Mutating a minibinder against a Tumebacillus DUF4367 protein

The target was a DUF4367 domain-containing protein from Tumebacillus.

Target sequence: MKRVIGYLLGMMLIFFANSTYAAEINQGYTTVEQAVKQFEEKHGQGIKAPTFLPLQYSQQKGRVYDSDAKLELEYTHQSETLIVFVSPNKEPLRTSEFHETVLLKDGTKAYYRVSTPGFHQLDFTKGNLNYKIWASSKSKYVTSSKELVRVANSII

Starting binder: SEEREKLRKEQAEFLKKVMEEVPEKGFPGSVEHKGFKLELKGLKTEEEVLTAALKYADLIDDAEDAQ

Structure prediction before any mutation:
Amino acid sequence: MKRVIGYLLGMMLIFFANSTYAAEINQGYTTVEQAVKQFEEKHGQGIKAPTFLPLQYSQQKGRVYDSDAKLELEYTHQSETLIVFVSPNKEPLRTSEFHETVLLKDGTKAYYRVSTPGFHQLDFTKGNLNYKIWASSKSKYVTSSKELVRVANSII
Amino acid sequence: SEEREKLRKEQAEFLKKVMEEVPEKGFPGSVEHKGFKLELKGLKTEEEVLTAALKYADLIDDAEDAQ
């Protein structure tokens, strides 16, 4: 009885999340500056968009997700994509999935991995915010943790 | 947990389905598999589709972690 009820409740929450994000994933974009402002207004603290990027992206956009107030900044040039996510720190980072631990300029510990198919990914927590930086796994310009560390250093 | 592991498995199946269908059938507007659905209309490349699919999976994972 209890296990069956737990599975049913878990399945219902997963279906709700799936429906919510299916509706959001490709909509609601504005400028980077407006997205940063929206995030700051919603959370009561400011963040910086990166001032270092590994190449000159031709397109940039940002958004704040309605369902969870996560910030997304997306930079695109042809097939090259870099994404910065910022969210309230609700859970610890999942460090068991990372290939490398590195230090940012202020001593913050960051965690790096590469997924295939997927992204080069650098994750860190600073203050009450979690940051994720994704770059296309096929990128010619992001080939190691070093490039993402430079992006992260330009945010903190 | 068993629920988290099942979700991971279902998301991996969905990603595989998205990437298989897109290369063979072009960009079909959407892909749906076992309760996951991702709208792909307006996306022009495999990289855009992969990015959308991985963002979708990550957002679902974050929602699960917040519970």
């Amino acid at each position: 009885m209890k296990r069956v009820i737990g599975y049913l409740l878990g399945m219902m929450l997963i279906f709700f999340a799936n429906s919510t994000y299916a509706a959001e994933i490709n909509q609601g974009y504005t400028t980077v500056e407006q997205a940063v402002k929206q995030f700051e207004e919603k959370h009561g603290q400011g963040i910086k968009a990166p001032t270092f990027l590994p190449l000159q992206y031709s397109q940039q956009k940002g958004r704040v997700y309605d369902s969870d107030a996560k910030l997304e900044l997306e930079y695109t040039h042809q097939s090259e994509t870099l994404i910065v996510f910022v969210s309230p720190n609700k859970e610890p980072l999942r460090t068991s999935e990372f290939h490398e631990t590195v230090l940012l300029k202020d001593g913050t510990k960051a965690y790096y991995r590469v997924s295939t198919p997927g992204f080069h990914q650098l994750d860190f927590t600073k203050g009450n915010l979690n940051y994720k930086i994704w770059a296309s796994s096929k990128s010619k310009y992001v080939t190691s943790s070093k490039e993402l560390v430079r992006v992260a250093n330009s945010i903190i | 947990s068993e629920e988290r592991e099942k979700l991971r498995k279902e998301q991996a199946e969905f990603l595989k389905k998205v990437m298989e269908e897109v290369p063979e059938k072009g960009f079909p507007g959407s892909v749906e598999h076992k309760g996951f659905k991702l709208e792909l209309k307006g996306l022009k490349t495999e990289e855009e589709v992969l990015t959308a699919a991985l963002k979708y999976a990550d957002l679902i994972d974050d929602a699960e972690d917040a519970q």

All structures and binding outcomes here were computed, and none was measured.

The first design, L54Y+E64I+Q67S, was predicted to bind more strongly than the starting binder. Binder Leu54 had rested against target Gly118, Phe119 and Trp134. Tyrosine kept these contacts, reached Ser115 and hydrogen-bonded to the Pro117 backbone, a sensible fit for an aromatic patch with a polar rim. Binder Ile64 and Ser67 only grazed the target. Tyr54 looked the likeliest contributor, though the pose also shifted. This design became the parent, the base for further mutations.

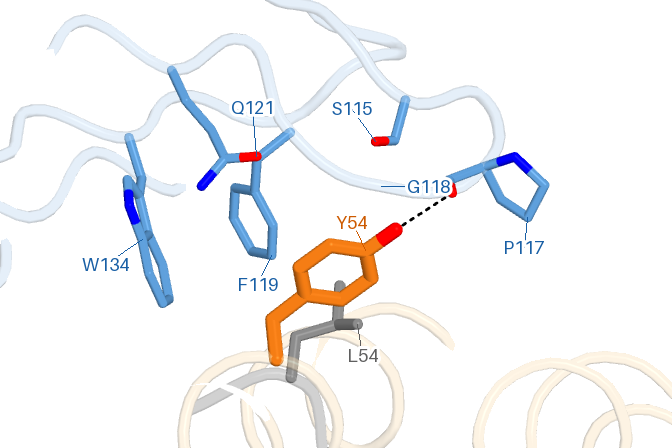
L54Y beside target Ser115, Pro117, Gly118, Phe119 and Trp134, with the old side chain gray, the new one orange and target residues blue. Throughout, dashed lines are the polar contacts of just the one model drawn; the discussion ignores those that don't recur across predictions.

Under K37Q+Y56M, predicted affinity fell. Tyr56, in the binder's second helix, had hydrogen-bonded to target Asn18 and leaned on Tyr21. Methionine touched Tyr21, Ala22 and Ile25 but could not replace the hydroxyl. Binder Gln37 gained a backbone hydrogen bond to Asn18 while binder Gly35 lost one, so losing the tyrosine may have been the real cost.

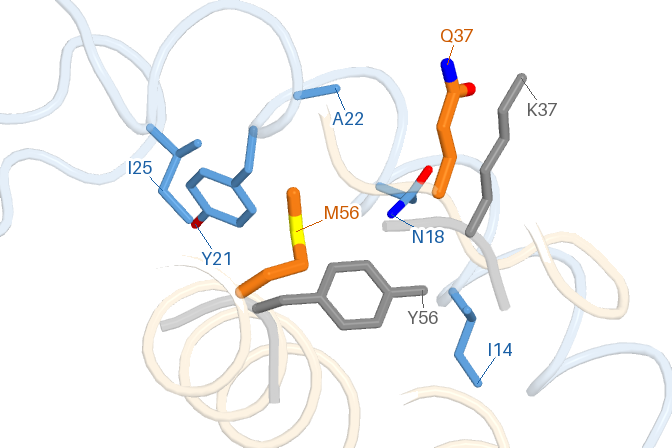
Y56M and K37Q near target Ile14, Asn18, Tyr21, Ala22 and Ile25.

The predicted effect of Y54D+Y56L+L59F on binding was strongly negative. No reliable complex emerged, leaving only the old contacts to reason from. Aspartate put a short, charged group where binder Tyr54 had covered target Phe119 and Trp134, and Leu56 could not offer Tyr56's hydrogen bond to target Asn18. Either might have outweighed whatever Phe59 did near target Ala17 and Tyr21.

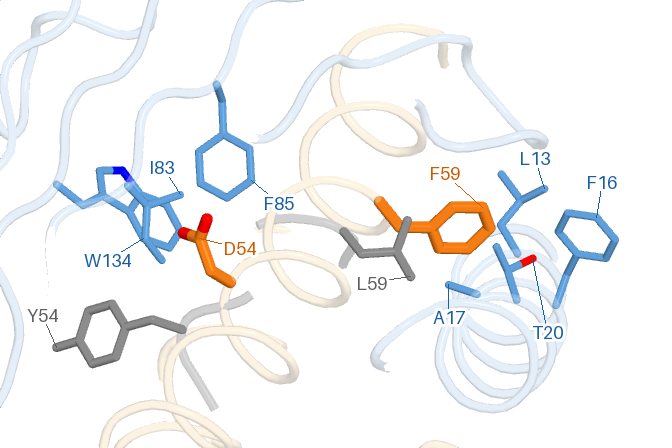
Y54D and L59F superimposed on the parent's pose, with target Leu13, Phe16, Ala17, Thr20, Ile83, Phe85 and Trp134.

With L7I+E10Q, the modelled complex was less stable. Both positions lie in the binder's first helix. Leu7 had nestled against target Tyr7, Gly10 and Met11, whereas isoleucine met Ile14 instead. Binder Glu10 had hydrogen-bonded to target Tyr7, and glutamine made no lasting contact. These conservative changes seemed to loosen the hold on the target's N-terminal helix.

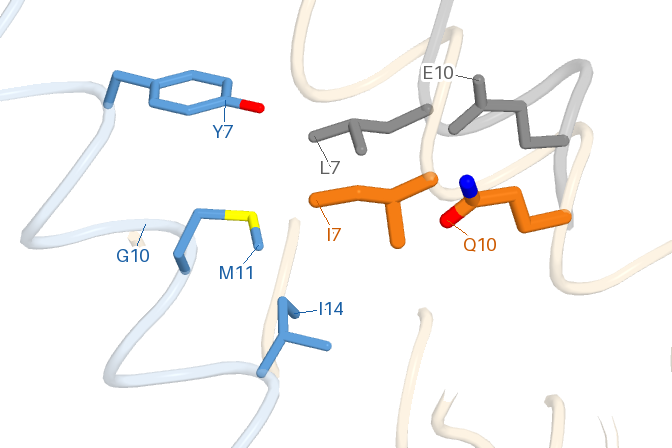
L7I and E10Q with target Tyr7, Gly10, Met11 and Ile14.

The L7F+E10Q+I60D variant's predicted affinity was far below the parent's. It had no dependable pose. Beyond altering the same first-helix pair, it replaced binder Ile60, which had lain against target Ile14, with aspartate. Burying a carboxylate against a hydrocarbon side chain is usually costly, though the bulk of binder Phe7 may also have mattered.

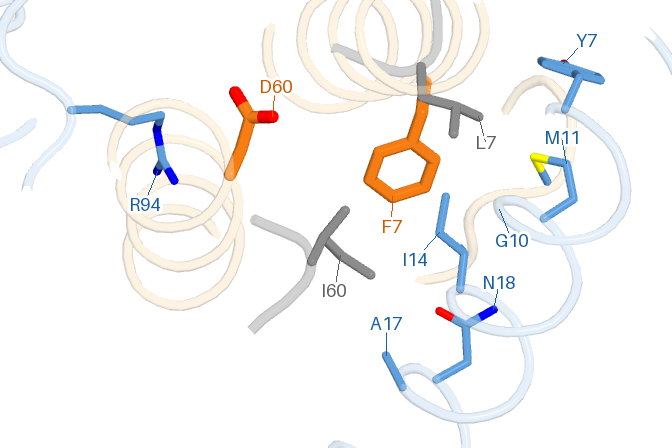
L7F and I60D placed on the parent's pose, with target Tyr7, Gly10, Met11, Ile14, Ala17 and Asn18.

Relative to the parent, Q11K+T51V+L59W was expected to bind better. Binder Leu59 had touched target Ala17 and Tyr21. The larger tryptophan also reached Thr20, Glu24 and Tyr65, and hydrogen-bonded to Thr20 and the Ala17 backbone. An indole suits such a site, offering both a broad face and a donor NH. Binder Val51 kept threonine's contact with target Phe119 and added Thr81, while position 11 stayed out of the interface. Trp59 was the most persuasive explanation, although it was not tested alone. All three mutations were carried forward.

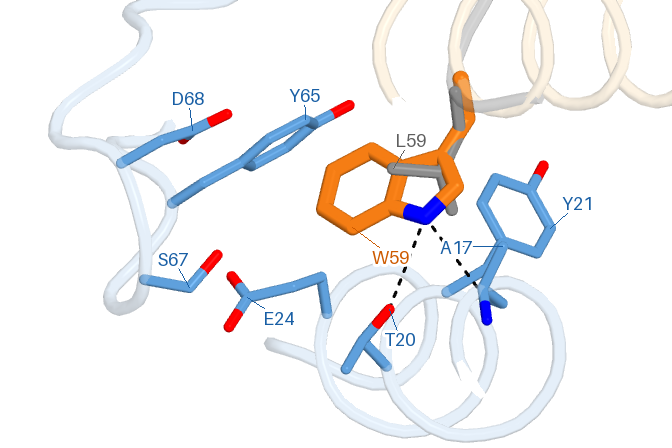
L59W among target Ala17, Thr20, Tyr21, Glu24 and Tyr65.

E3D+Y56I+D65E was computed to bind much more weakly than this new parent. Binder Ile56 still touched target Tyr21 but lacked the hydrogen bond to Asn18, and binder Trp59 lost its bond to the Ala17 backbone. Lengthening binder Asp65 to glutamate preserved the charge but not the salt bridge to target Arg94. Binder residue 3 merely moved from target Gly6 to Tyr7, so the lost polar contacts were the likelier cause.

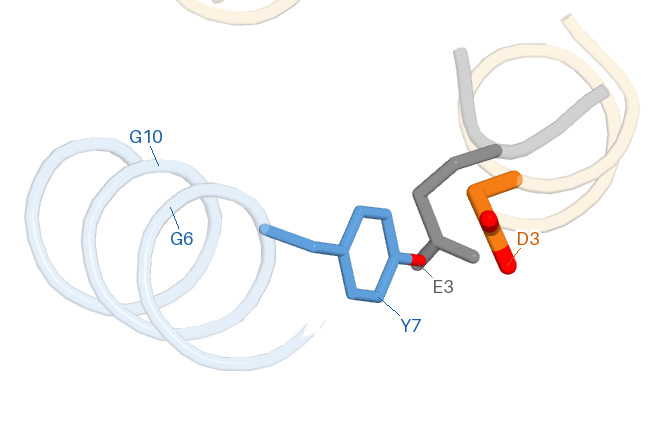
E3D beside target Gly6, Tyr7 and Gly10.

Under E3R+L38Y, predicted affinity dropped sharply. Binder Glu3 had touched target Gly6, and Leu38, on the binder's second strand, had brushed target Tyr21. Neither replacement made a consistent contact. The pose shifted, and binder Gly35 and Tyr56 both lost their hydrogen bonds to target Asn18. Perhaps the larger ring at 38 could not be accommodated without moving the binder.

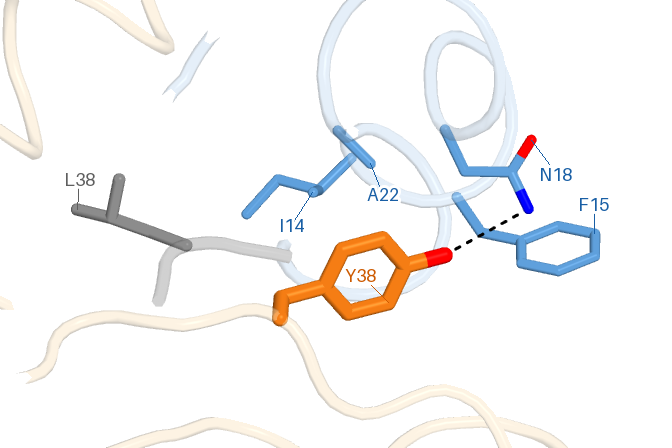
L38Y near target Ile14, Phe15, Asn18 and Ala22, with the old binder superimposed on the new pose.

L7T+D65F had a large negative effect on modelled binding. Binder Leu7 had sat against target Ile14, which the smaller, more polar threonine scarcely reached. Phenylalanine at binder position 65 gave up the salt bridge to target Arg94 and only skimmed Glu91. New contacts from binder Ile64 to target Leu13 and Ile14 apparently did not compensate.

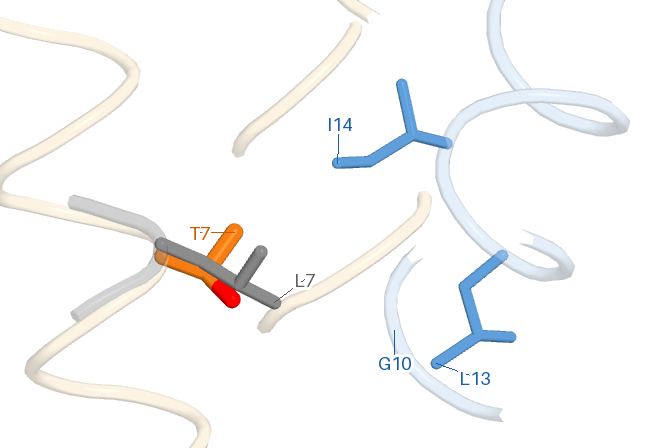
L7T with target Gly10, Leu13 and Ile14.

With M19I+P23I, the complex was predicted to be more stable. The local contacts did not explain this: binder Ile19 touched target Pro117 less than methionine had, and position 23 had no persistent contact before or after. Elsewhere, binder Leu38 settled against target Tyr21, and binder Glu47 gained a hydrogen bond to the Thr81 backbone. Replacing a proline in the first helix may have steadied the binder's fold. This design became the parent.

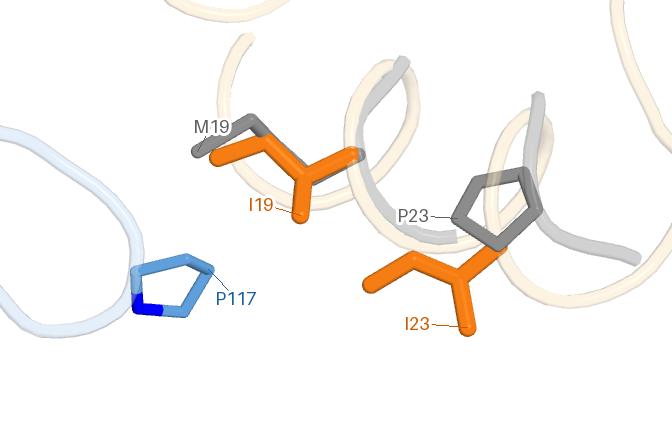
M19I and P23I with target Pro117.

Predicted affinity for L7F+K37L+D65G was much lower than the parent's. The binder could not be placed with confidence. Its Leu7 had fitted against target Gly10 and Ile14, where a phenyl ring might be too bulky. Glycine removed binder Asp65's salt bridge to target Arg94 and would tend to weaken the helix. Binder Lys37 had had little contact to lose.

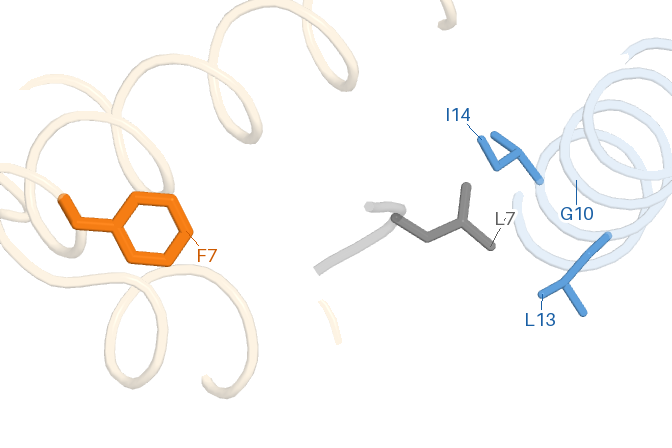
L7F overlaid on the parent's pose, with target Gly10, Leu13 and Ile14.

Relative to the parent, V51A+Y54Q+W59L was expected to bind far worse. It gave no trustworthy pose. Each mutation shrank a contact residue on the binder's second helix: Val51 against target Thr81 and Phe119, Tyr54 against Phe119 and Trp134, and Trp59 against Tyr21 and Tyr65. Leu59 had been workable earlier, so the combined loss of nonpolar surface was a more plausible cause than that reversion alone.

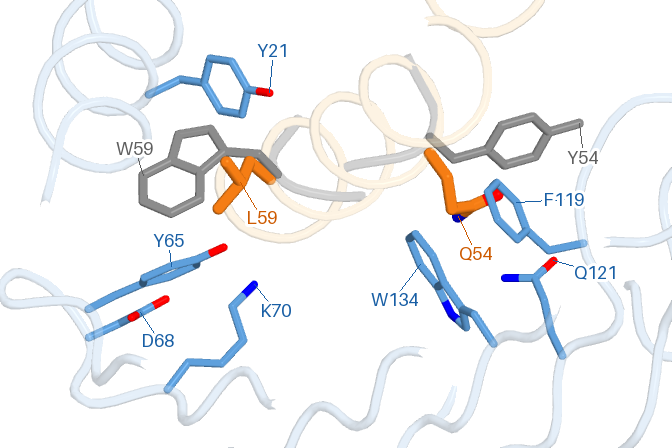
W59L and Y54Q set on the parent's pose, with target Tyr21, Tyr65, Lys70, Phe119 and Trp134.

E3N+L50Y+D62Y came out much weaker than the parent in prediction. Binder Leu50 had lain against target Pro117 and Phe119. Tyrosine spread further, to Trp134, Ser136 and Lys138, but binder Val51 lost Phe119, suggesting crowding. Binder Tyr62 traded aspartate's salt bridges with target Lys70 and Arg94 for a hydrogen bond to Ser87, probably a poor exchange in so basic a patch. Binder Asn3 stayed beside target Gly6 and added Tyr7.

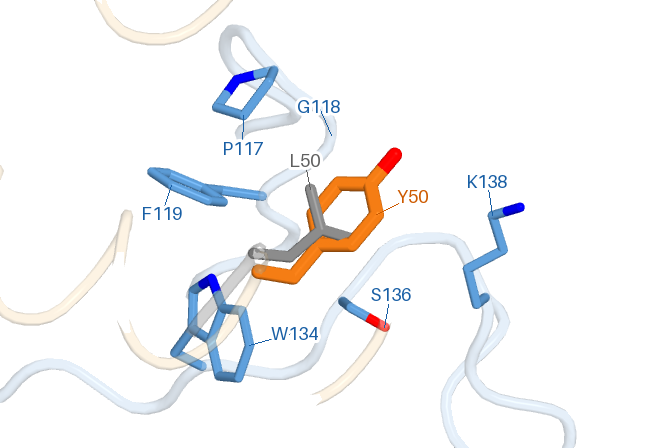
L50Y among target Pro117, Gly118, Phe119, Trp134, Ser136 and Lys138.

Under E3D+E47D+D62E, predicted affinity hardly moved. Binder Asp47 kept hydrogen bonds to target Thr81 and Ser136, losing the one to the Thr81 backbone. Binder Glu62 still paired with target Lys70 and exchanged Arg94 for Lys132, though it approached the acidic Asp68. Both sites seemed to accept either acid. Binder Asp3 only brushed target Gly6, and its tolerance here suggested that E3D was not the main problem in E3D+Y56I+D65E. The parent was retained.

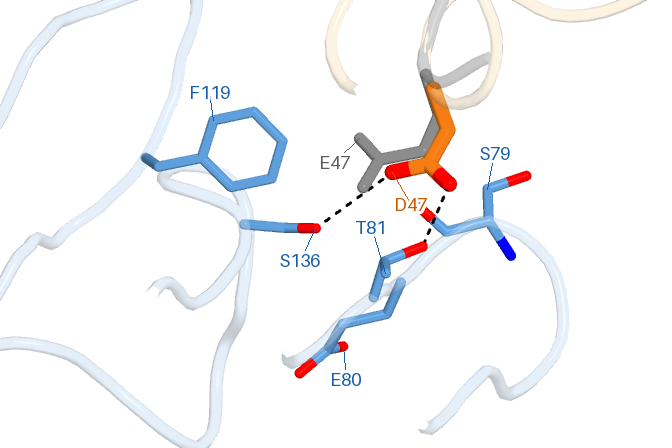
E47D with target Ser79, Glu80, Thr81, Phe119 and Ser136.

The computed effect of F36Y+E46D was essentially neutral. On the binder's second strand, Tyr36 rested on target Ile14 as phenylalanine had, and its hydroxyl found no target partner. Binder Asp46 lost only glutamate's marginal contact with target Lys138. Neither mutation was kept.

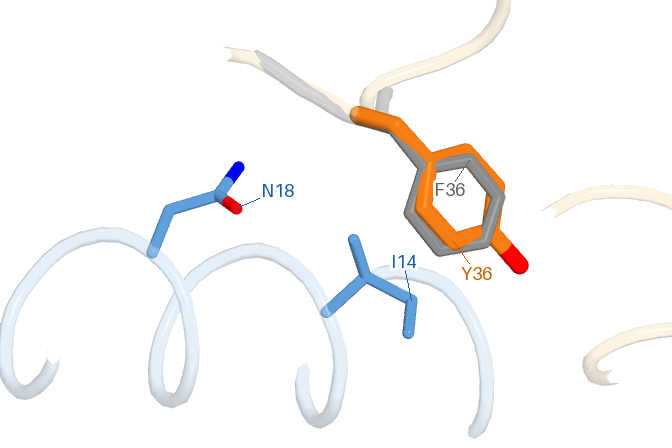
F36Y beside target Ile14 and Asn18.

With K55E+D58F, the complex was predicted to be far less stable. No convincing pose was found. Binder Lys55 had formed salt bridges with target Glu72 and Glu74 and a hydrogen bond with Tyr29, so reversing its charge would put an acid among acids. Binder Asp58 had paired with target Lys70, Arg94 and Lys132, which phenylalanine could not do. Together the mutations presumably dismantled the interface's central charge pairing.

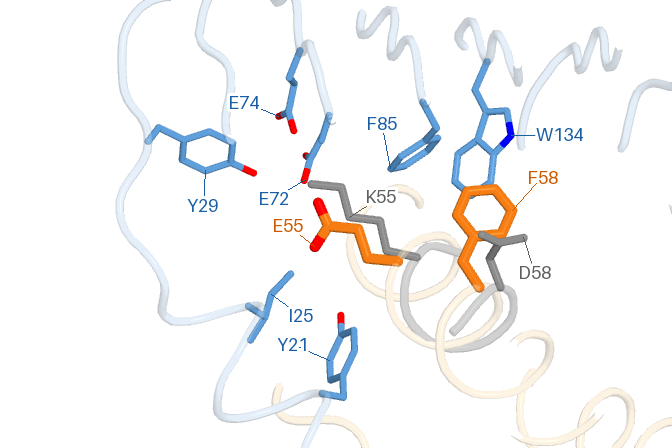
K55E and D58F mapped onto the parent's pose, with target Tyr21, Tyr29, Glu72, Glu74, Phe85 and Trp134.

The E47K+Y54F variant's predicted affinity was far lower than the parent's. Its placement on the target was uncertain. Lysine could not accept the hydrogen bonds that binder Glu47 had received from target Thr81 and Ser136. Binder Phe54 kept the ring but lacked the hydroxyl for the target's Pro117 backbone. Since the starting binder had docked with leucine at 54, the charge reversal was the stronger suspect.

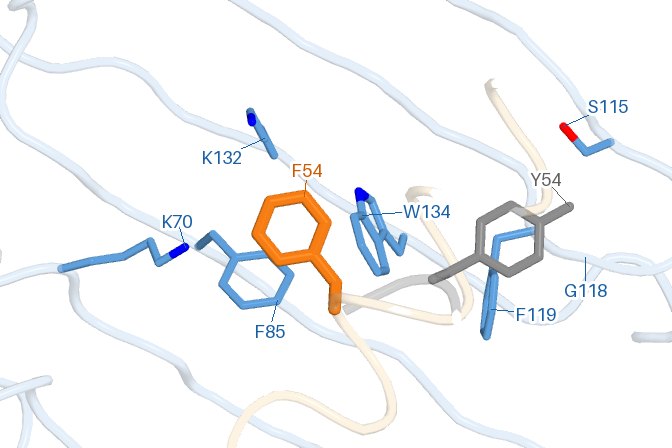
Y54F laid over the parent's pose, with target Ser115, Gly118, Phe119, Lys132 and Trp134.

The best design overall therefore carried Q11K+M19I+P23I+T51V+L54Y+L59W+E64I+Q67S. It was predicted to bind far better than the starting binder, with a confidently modelled interface.

Final binder: SEEREKLRKEKAEFLKKVIEEVIEKGFPGSVEHKGFKLELKGLKTEEEVLVAAYKYADWIDDAIDAS

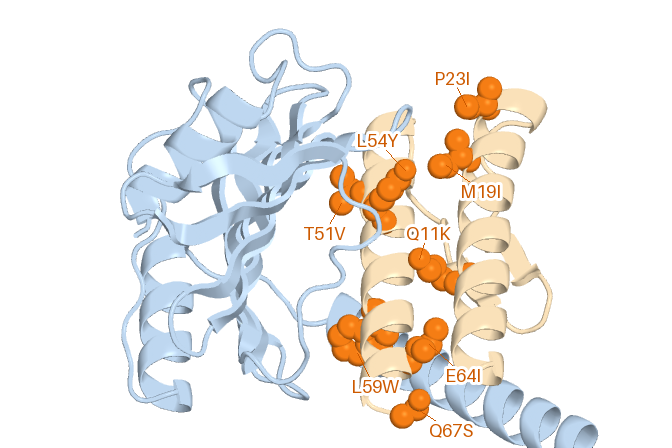
The whole final complex, with the target pale blue, the binder pale orange and side chains that differ from the start as orange spheres.

The predictions favored a binder whose second helix carried most of the interface, though mutations always came in groups and individual preferences remain inferences. Large aromatics that could also hydrogen-bond did best at three binder positions: Tyr54 over target Phe119 and Trp134, Tyr56 at Asn18 and Tyr21, and Trp59 among Ala17, Thr20, Tyr21 and Tyr65. Modest aliphatic side chains suited binder positions 50 and 51, beside target Phe119. Along the target's N-terminal helix, the models favored leucine at binder positions 7 and 38 and accepted phenylalanine or tyrosine at 36.

They also favored matched charges: binder Lys55 facing target Glu72 and Glu74, Asp58 and either acid at 62 facing the basic patch of Lys70, Arg94 and Lys132, and Asp65 reaching Arg94. Either acid at binder position 47 served target Thr81 and Ser136. By these predictions, the things to avoid were reversing or removing those charges, shrinking the aromatic anchors, putting acids against nonpolar patches, and adding bulky rings at binder positions 7, 38 or 50.